# Nanobody substitutions against a four helix bundle protein

The target is a four helix bundle protein from Bacteroidota: MKGSENIIVKLTFDFALEIINYCETLEANKRFVIANQLLKSGTSIGTNVREAQNAESKKDFIHKFKIAAKEIEETIYWLDLCHFSKSYPDCSHLKTQIQPITKIIKI

The starting nanobody, numbered sequentially along its chain: QVQLVESGGGLVQAGGSLRLSCAASGFTISSYVMYWYRQAPGKEREWVAAIVPKDGEAEYADSVKGRFTISRDNAKNTVYLQMNSLKPEDTAVYYCYVGSGRSYWGQGTQVTVSA

Co-folded model of the target and the binder:
């Protein structure tokens, strides 16, 4: 599904930019530890999807997408922590923006 | 300044069709992924469709695949959502969205599908 693979690369890149912006807000609020974890997991979704485009086998391709799915779950966890923590900046837009990625990367 | 203005919503009977428009200003849609989302009363906002730059490749939520079509007219700087075979569960406020560091939501347009 060539078209679907290309769109997921663009969607995950789009999401990674929003993650960067939110993490800069967290750093401005001195939330350095959470910002570092969220940045890593949130941008790793896209890096694994991009690596899958150059997979050497079908098994490698599936493996990269399984890693991306794991990073999605970790990212959702960090976003939930930010959402339910008092005085953390609002992240509801990120919880909404991850939806297309989650739905396309079904395992 | 960025604006997204949705239009074309309304009341329609089940099985009917509507075409939503999202007129963009303050940026050129041709370089951005454009999205449609919807929100029914008491529910979380949910993704409906996305269209990427250049090729116009699109993806859809499973619940609308085959019934809805996202498209754009770069000359008019406008994104469309053609909604066919509408069902009561499609009732929601429909929002246009642009990401890529812009993170802007339109004000929404109400779609109501009666049985």
């Amino acid at each position: 599904m060539k078209g679907s693979e290309n769109i997921i690369v663009k969607l995950t890149f789009d999401f990674a930019l929003e993650i960067i912006n939110y993490c800069e807000t967290l750093e401005a609020n001195k939330r350095f530890v959470i910002a570092n974890q969220l940045l890593k997991s949130g941008t790793s979704i896209g890096t694994n999807v991009r690596e899958a485009q150059n997979a050497e086998s079908k098994k490698d391709f599936i493996h990269k997408f399984k890693i991306a799915a794991k990073e999605i779950e970790e990212t959702i966890y960090w976003l939930d922590l930010c959402h339910f923590s008092k005085s953390y900046p609002d992240c509801s837009h990120l919880k909404t923006q991850i939806q297309p990625i989650t739905k396309i990367i079904k395992i | 300044q960025v604006q997204l203005v949705e239009s074309g919503g309304g009341l329609v009977q089940a099985g009917g069709s509507l075409r939503l428009s999202c007129a963009a200003s303050g940026f050129t849609i041709s370089s951005y992924v454009m999205y449609w989302y919807r929100q029914a009363p008491g529910k979380e906002r949910e993704w409906v469709a996305a269209i990427v730059p250049k090729d116009g490749e699109a993806e859809y939520a499973d619940s609308v695949k085959g019934r809805f079509t996202i498209s754009r007219d770069n000359a008019k700087n406008t994104v469309y959502l053609q909604m066919n075979s509408l069902k009561p569960e499609d009732t929601a406020v429909y929002y246009c969205y642009v990401g890529s560091g812009r993170s802007y939501w339109g004000q929404g347009t109400q779609v109501t599908v009666s049985a």

None of these binders has been made or tested, and all structures and outcomes are computed predictions.

## Across the CDR loops

Problem: What do E59D in the binder's CDR2 and Y97F in its CDR3 do together?

Solution: The design ranks far worse than the reference, meaning the best design so far, here the starting nanobody. In the reference, E59 hydrogen-bonds to target S4 and rests against I7 and I104, while Y97 touches and hydrogen-bonds to target Q97. One substitution shortens an acid and the other removes a hydroxyl. No reliable binding pose emerges, and the blame cannot be divided between them.

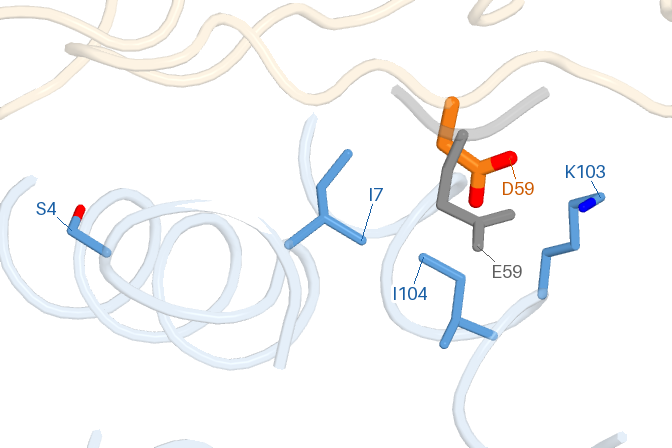
E59D near target S4, I7, K103 and I104, with the old side chain gray, the new one orange and target residues blue. Each close-up shows one of several predicted models, with close polar atoms joined by dashes; the text counts only contacts that most of the models share.

Problem: How does Y35R, in CDR1, fare?

Solution: It comes out far behind in the prediction. Binder Y35 lies against target L11 and hydrogen-bonds to D14. Arginine could in principle pair with that aspartate, but the complex is no longer modelled with confidence. A flexible, charged chain is probably a poor replacement for a ring beside leucine.

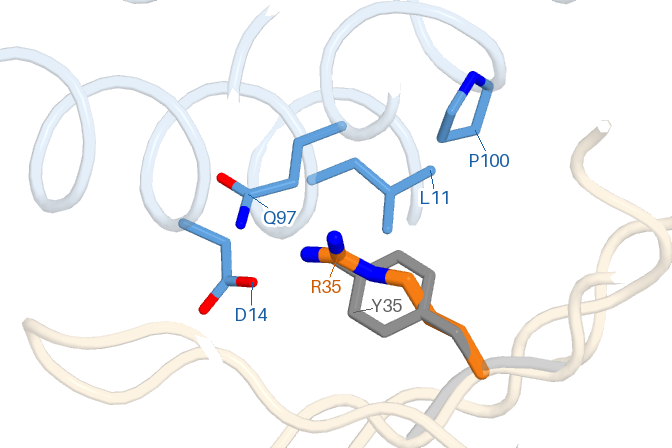
Y35R laid onto the reference pose, with target L11, D14, Q97 and P100.

Problem: What happens with S103K, in CDR3?

Solution: This substitution is predicted to be strongly deleterious. Binder S103 hydrogen-bonds to target E18, so lysine might seem a natural partner, yet the design has no dependable pose. The longer side chain may not fit where serine does.

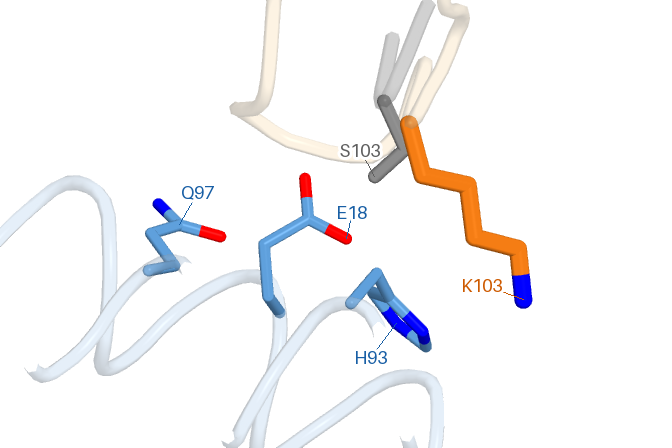
S103K with target E18, H93 and Q97.

## CDR2 and the target's first helix

Problem: What comes of combining V52I in CDR2 with Y97R in CDR3?

Solution: The pair ranks much worse. Binder V52 sits against target I7 and K10, and isoleucine adds bulk there, while arginine replaces the ring that meets target Q97. With no trustworthy pose and no separate test of either substitution, the cause stays open.

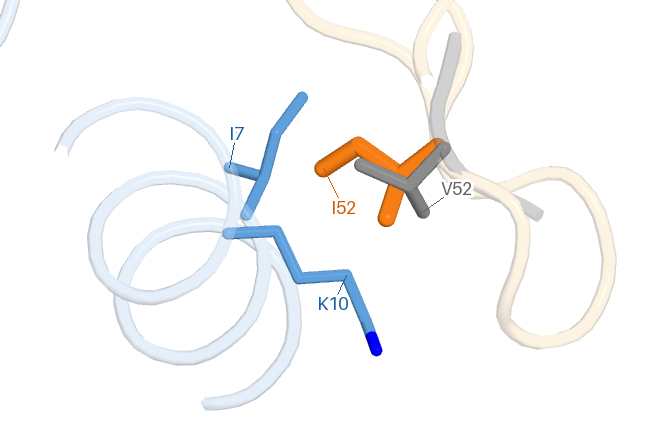
V52I laid onto the reference pose, with target I7 and K10.

Problem: And V52A, on its own?

Solution: It comes out ahead in the prediction. Alanine keeps the contact with target I7 and gives up K10, which now meets binder V33 and P53. The smaller side chain may let its neighbors settle closer to the helix. V52A is carried forward in the new reference.

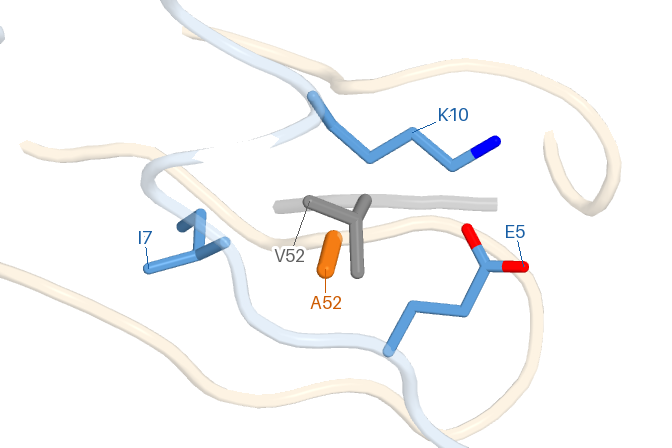
V52A with target E5, I7 and K10.

## CDR3 near target D14 and E18

Problem: How does the binder respond to S103D?

Solution: The design ranks worse. Serine's hydrogen bond to target E18 disappears, and aspartate finds no lasting partner. Putting a negative charge near glutamate, with nothing gained in return, plausibly accounts for the cost.

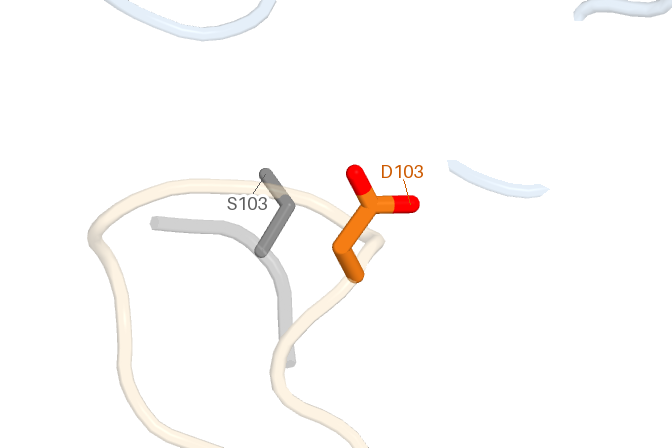
S103D, with the old binder laid onto the new pose and no target residue close enough to draw.

Problem: What does S100L do in the same loop?

Solution: It falls far behind in the prediction. Binder S100 hydrogen-bonds to target D14 through both backbone and side chain, whereas leucine only grazes E18. The bonds from binder Y35 to D14 and binder S103 to E18 also go. New contacts form, from binder Y35 to target P100, Y37 to the T96 backbone, and G101's backbone to N21, but they apparently do not compensate in this background.

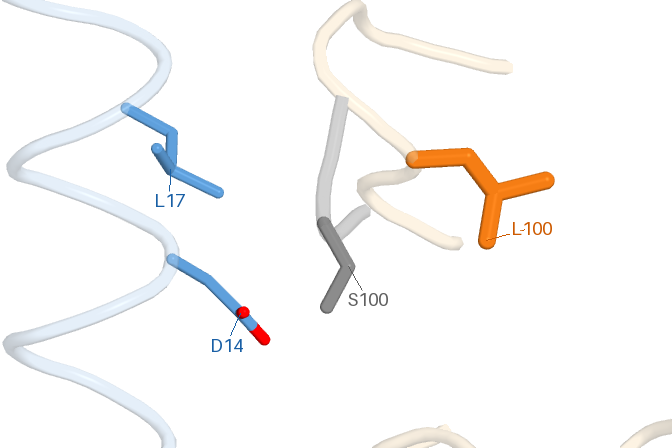
S100L with target D14 and L17.

## The hydrophobic patch around target I7 and L11

Problem: What is the effect of E59D alone?

Solution: It is predicted to be strongly deleterious. Aspartate touches target I7 and I104, just as glutamate does in the current reference. The design even adds contacts, including a salt bridge from binder D55 to target K10, so the contacts do not explain the drop. Possibly the shorter chain holds its charge too near the isoleucines.

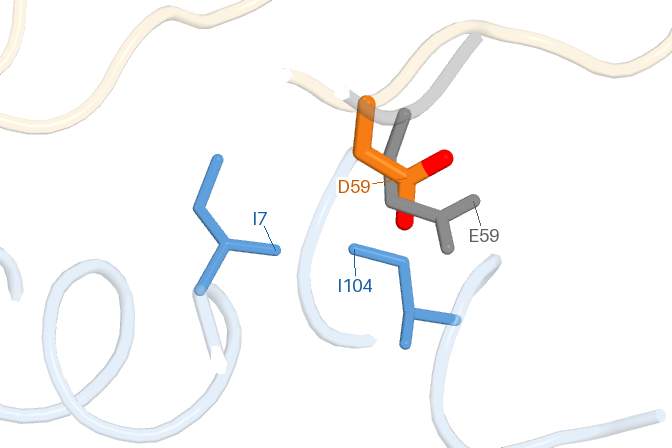
E59D with target I7 and I104.

Problem: How does Y35G compare with the reference?

Solution: It ranks far worse. Glycine has no side chain to cover target L11 or reach D14, and the prediction settles on no convincing pose. Removing the ring probably leaves a hollow in the interface and may also loosen the binder's backbone.

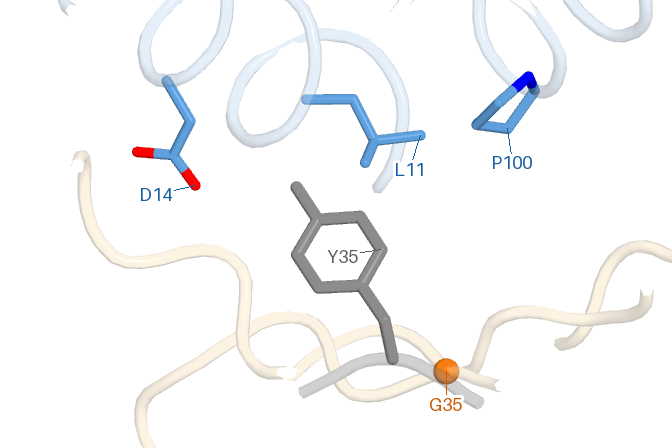
Y35G with target L11, D14 and P100.

Problem: What about E59V?

Solution: This one is predicted to be neutral, and the reference stays. Valine lies against target I7 and I104 as glutamate does. Binder position 59 therefore seems to need no charge, only a nonpolar surface, which glutamate's methylene groups can also supply.

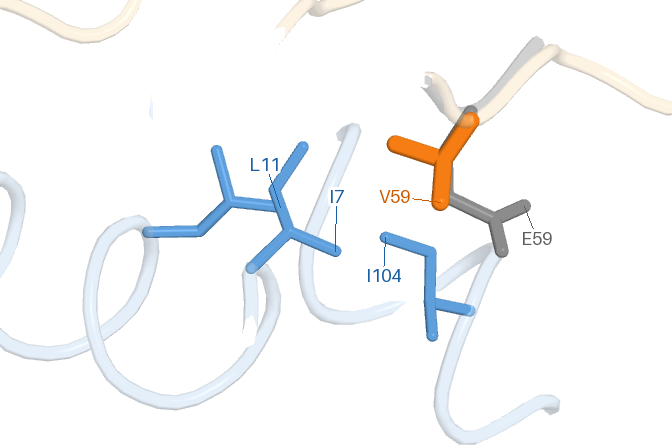
E59V with target I7, L11 and I104.

## CDR3 and CDR1 on either side of target D14

Problem: Where does S100K land?

Solution: It ranks about level with the reference and is not kept. Lysine gives up serine's bonds to target D14 and only brushes E18. Binder Y35 loses its bond to D14, and V33 and R45 lose contacts with target K10 and Q99. In exchange, binder Y35 reaches target P100, Y37 bonds to the T96 backbone, and D55 pairs with K10. Since both lysine and leucine give up the D14 bonds, that loss alone cannot explain leucine's drop.

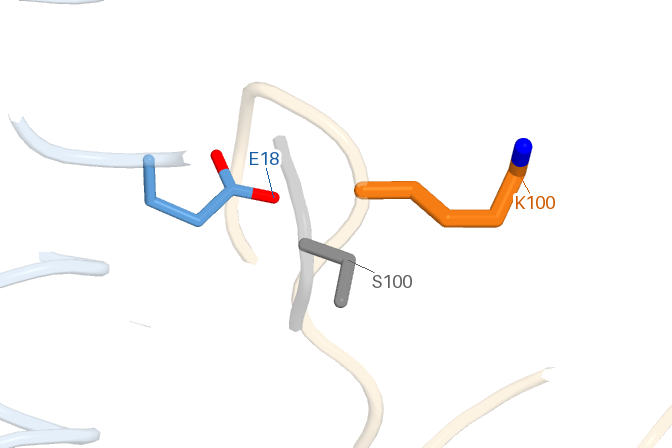
S100K near target E18, with the old binder laid onto the new pose.

Problem: What happens when V33F in CDR1 accompanies S103D?

Solution: Together they come out ahead in the prediction, and both enter the reference. Binder V33 touched only target K10, but phenylalanine spreads across I7, K10, L11 and D14, a largely nonpolar stretch that suits a flat ring. Binder D103 trades serine's bond to target E18 for contact with H93.

Elsewhere, binder Y37 and Y97 gain contacts with target T96 and D55 forms a salt bridge with K10, while Y35 loses its D14 bond and P53 eases away from K10. Because S103D alone ranks worse, the ring looks important, though V33F is never tried by itself.

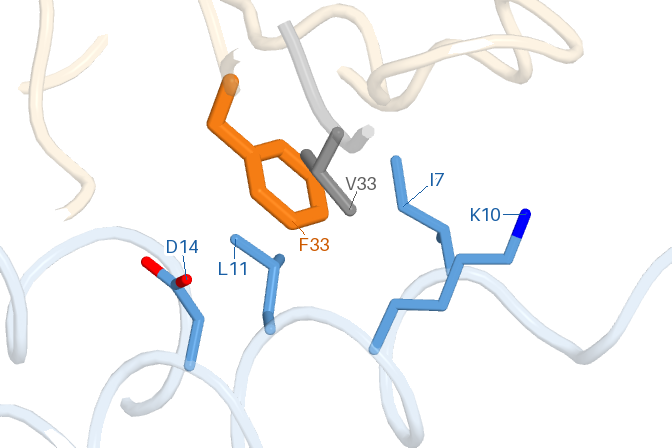
V33F with target I7, K10, L11 and D14.

## CDR1 and CDR2 around target K10 and L11

Problem: What does F33Y do?

Solution: It ranks far worse. Only a hydroxyl is added to the binder ring that covers target I7, K10, L11 and D14, yet the pose becomes uncertain. That snug site may have little room for an extra polar group.

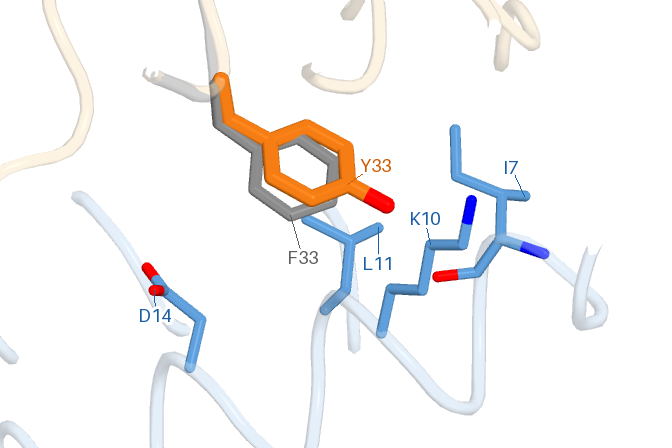
F33Y laid onto the reference pose, with target I7, K10, L11 and D14.

Problem: And F33Y together with P53Y in CDR2?

Solution: This design also comes out far behind in the prediction. Binder Y33 hydrogen-bonds to the backbone of target L11 but loses I7. Binder P53 made only glancing contact with target K10, and Y53 does little more with D14. Binder G99 and D103 gain hydrogen bonds, while R45, Y97 and S100 lose theirs to target Q99, Q97 and D14. The hydroxyl may be shifting the interface, although P53Y could contribute too.

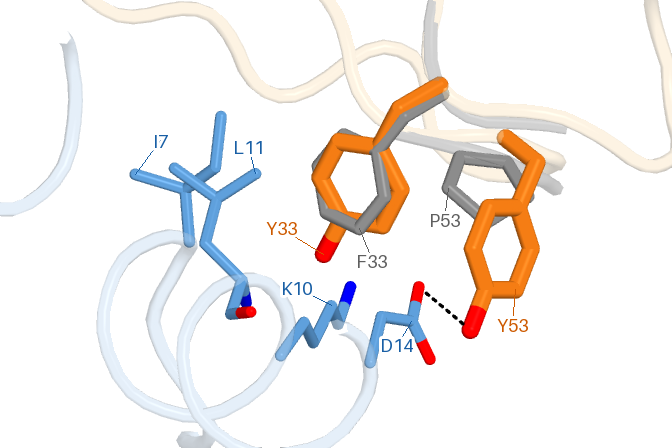
F33Y and P53Y with target I7, K10, L11 and D14.

Problem: How does the prediction treat Y35W?

Solution: As strongly deleterious. Binder Y35 now sits against target L11 and P100, and with tryptophan no clear pose is found. Since arginine and glycine also rank far worse, this site seems to call for a ring of about tyrosine's size.

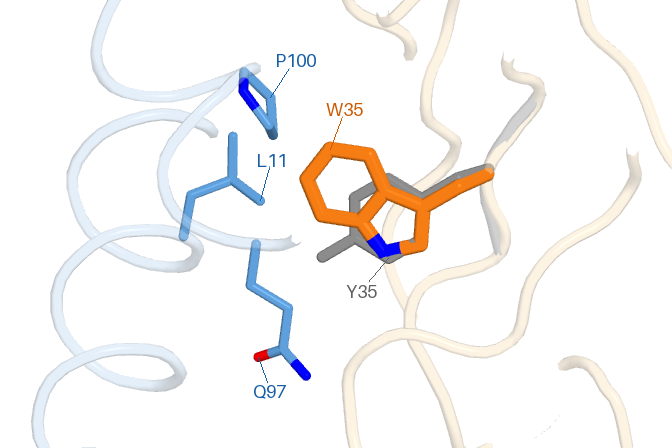
Y35W laid onto the reference pose, with target L11, Q97 and P100.

Problem: What follows from P53E with D55S, both in CDR2?

Solution: The design ranks much worse. The salt bridge to target K10 passes from binder D55 to E53, S55 has no stable partner, and binder F33 loses target I7. Keeping a salt bridge is evidently not enough. Replacing the rigid proline may reshape the loop, but neither substitution is isolated.

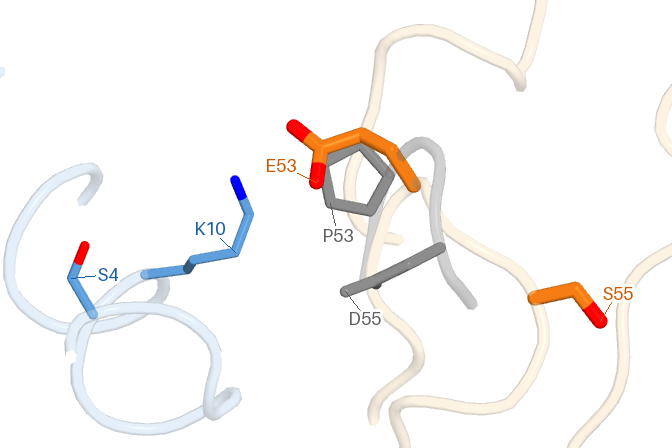
P53E and D55S with target S4 and K10.

## CDR3 and the helix bearing target S92 and T96

Problem: What does S100L do with F33 and D103 present in the binder?

Solution: Here it is predicted to be beneficial, and it is kept. Leucine again gives up the bond to target D14 and hardly touches E18, but binder D103 now hydrogen-bonds to target S92 and T96. The gain seems indirect, perhaps from CDR3 shifting so that aspartate can accept bonds from those hydroxyls. The earlier S100L design, which ranks far worse, has neither F33 nor D103.

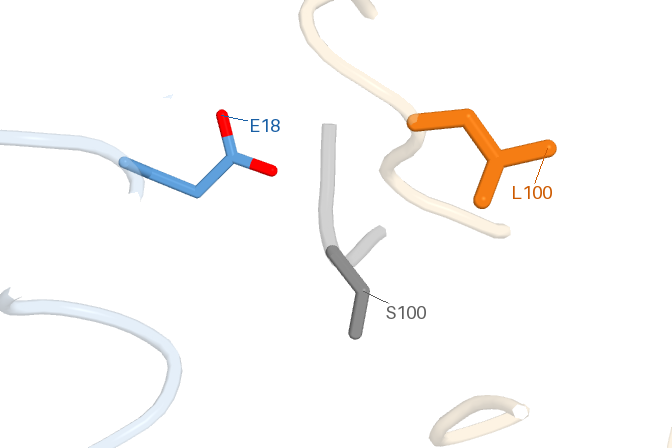
S100L near target E18, with the old binder laid onto the new pose.

## What this target wants

The best design carries V33F, V52A, S100L and S103D, has a confidently modelled interface, and ranks far better than the starting nanobody.

Its sequence: QVQLVESGGGLVQAGGSLRLSCAASGFTISSYFMYWYRQAPGKEREWVAAIAPKDGEAEYADSVKGRFTISRDNAKNTVYLQMNSLKPEDTAVYYCYVGLGRDYWGQGTQVTVSA

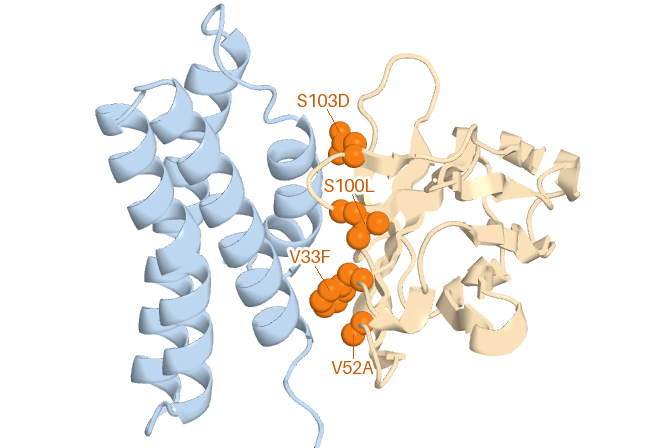
The final complex, with the target pale blue, the binder pale orange and side chains that differ from the start as orange spheres.

The predictions favor close, well-sized packing around target I7, K10 and L11. That means phenylalanine at binder position 33, tyrosine at 35 reaching toward target P100, and a small alanine at 52. At binder position 59, glutamate or valine suits target I7 and I104. Binder D55 supplies an acid for target K10.

On the neighboring helix, binder Y37, R45, W47, Y97 and W105 hold the stretch from target T96 to I104, and binder D62 pairs with target K106. None of these is changed alone, so their individual importance is untested. In CDR3, the predictions favor L100 with D103 bonding to target S92 and T96, in a binder that also carries F33. Either substitution alone in the V52A background ranks worse.

The predictions disfavor tyrosine at binder position 33, arginine, glycine or tryptophan at 35, aspartate at 59, lysine at 103, and moving CDR2's acid from 55 to 53. A nearby opposite charge does not by itself make a substitution favorable against this target.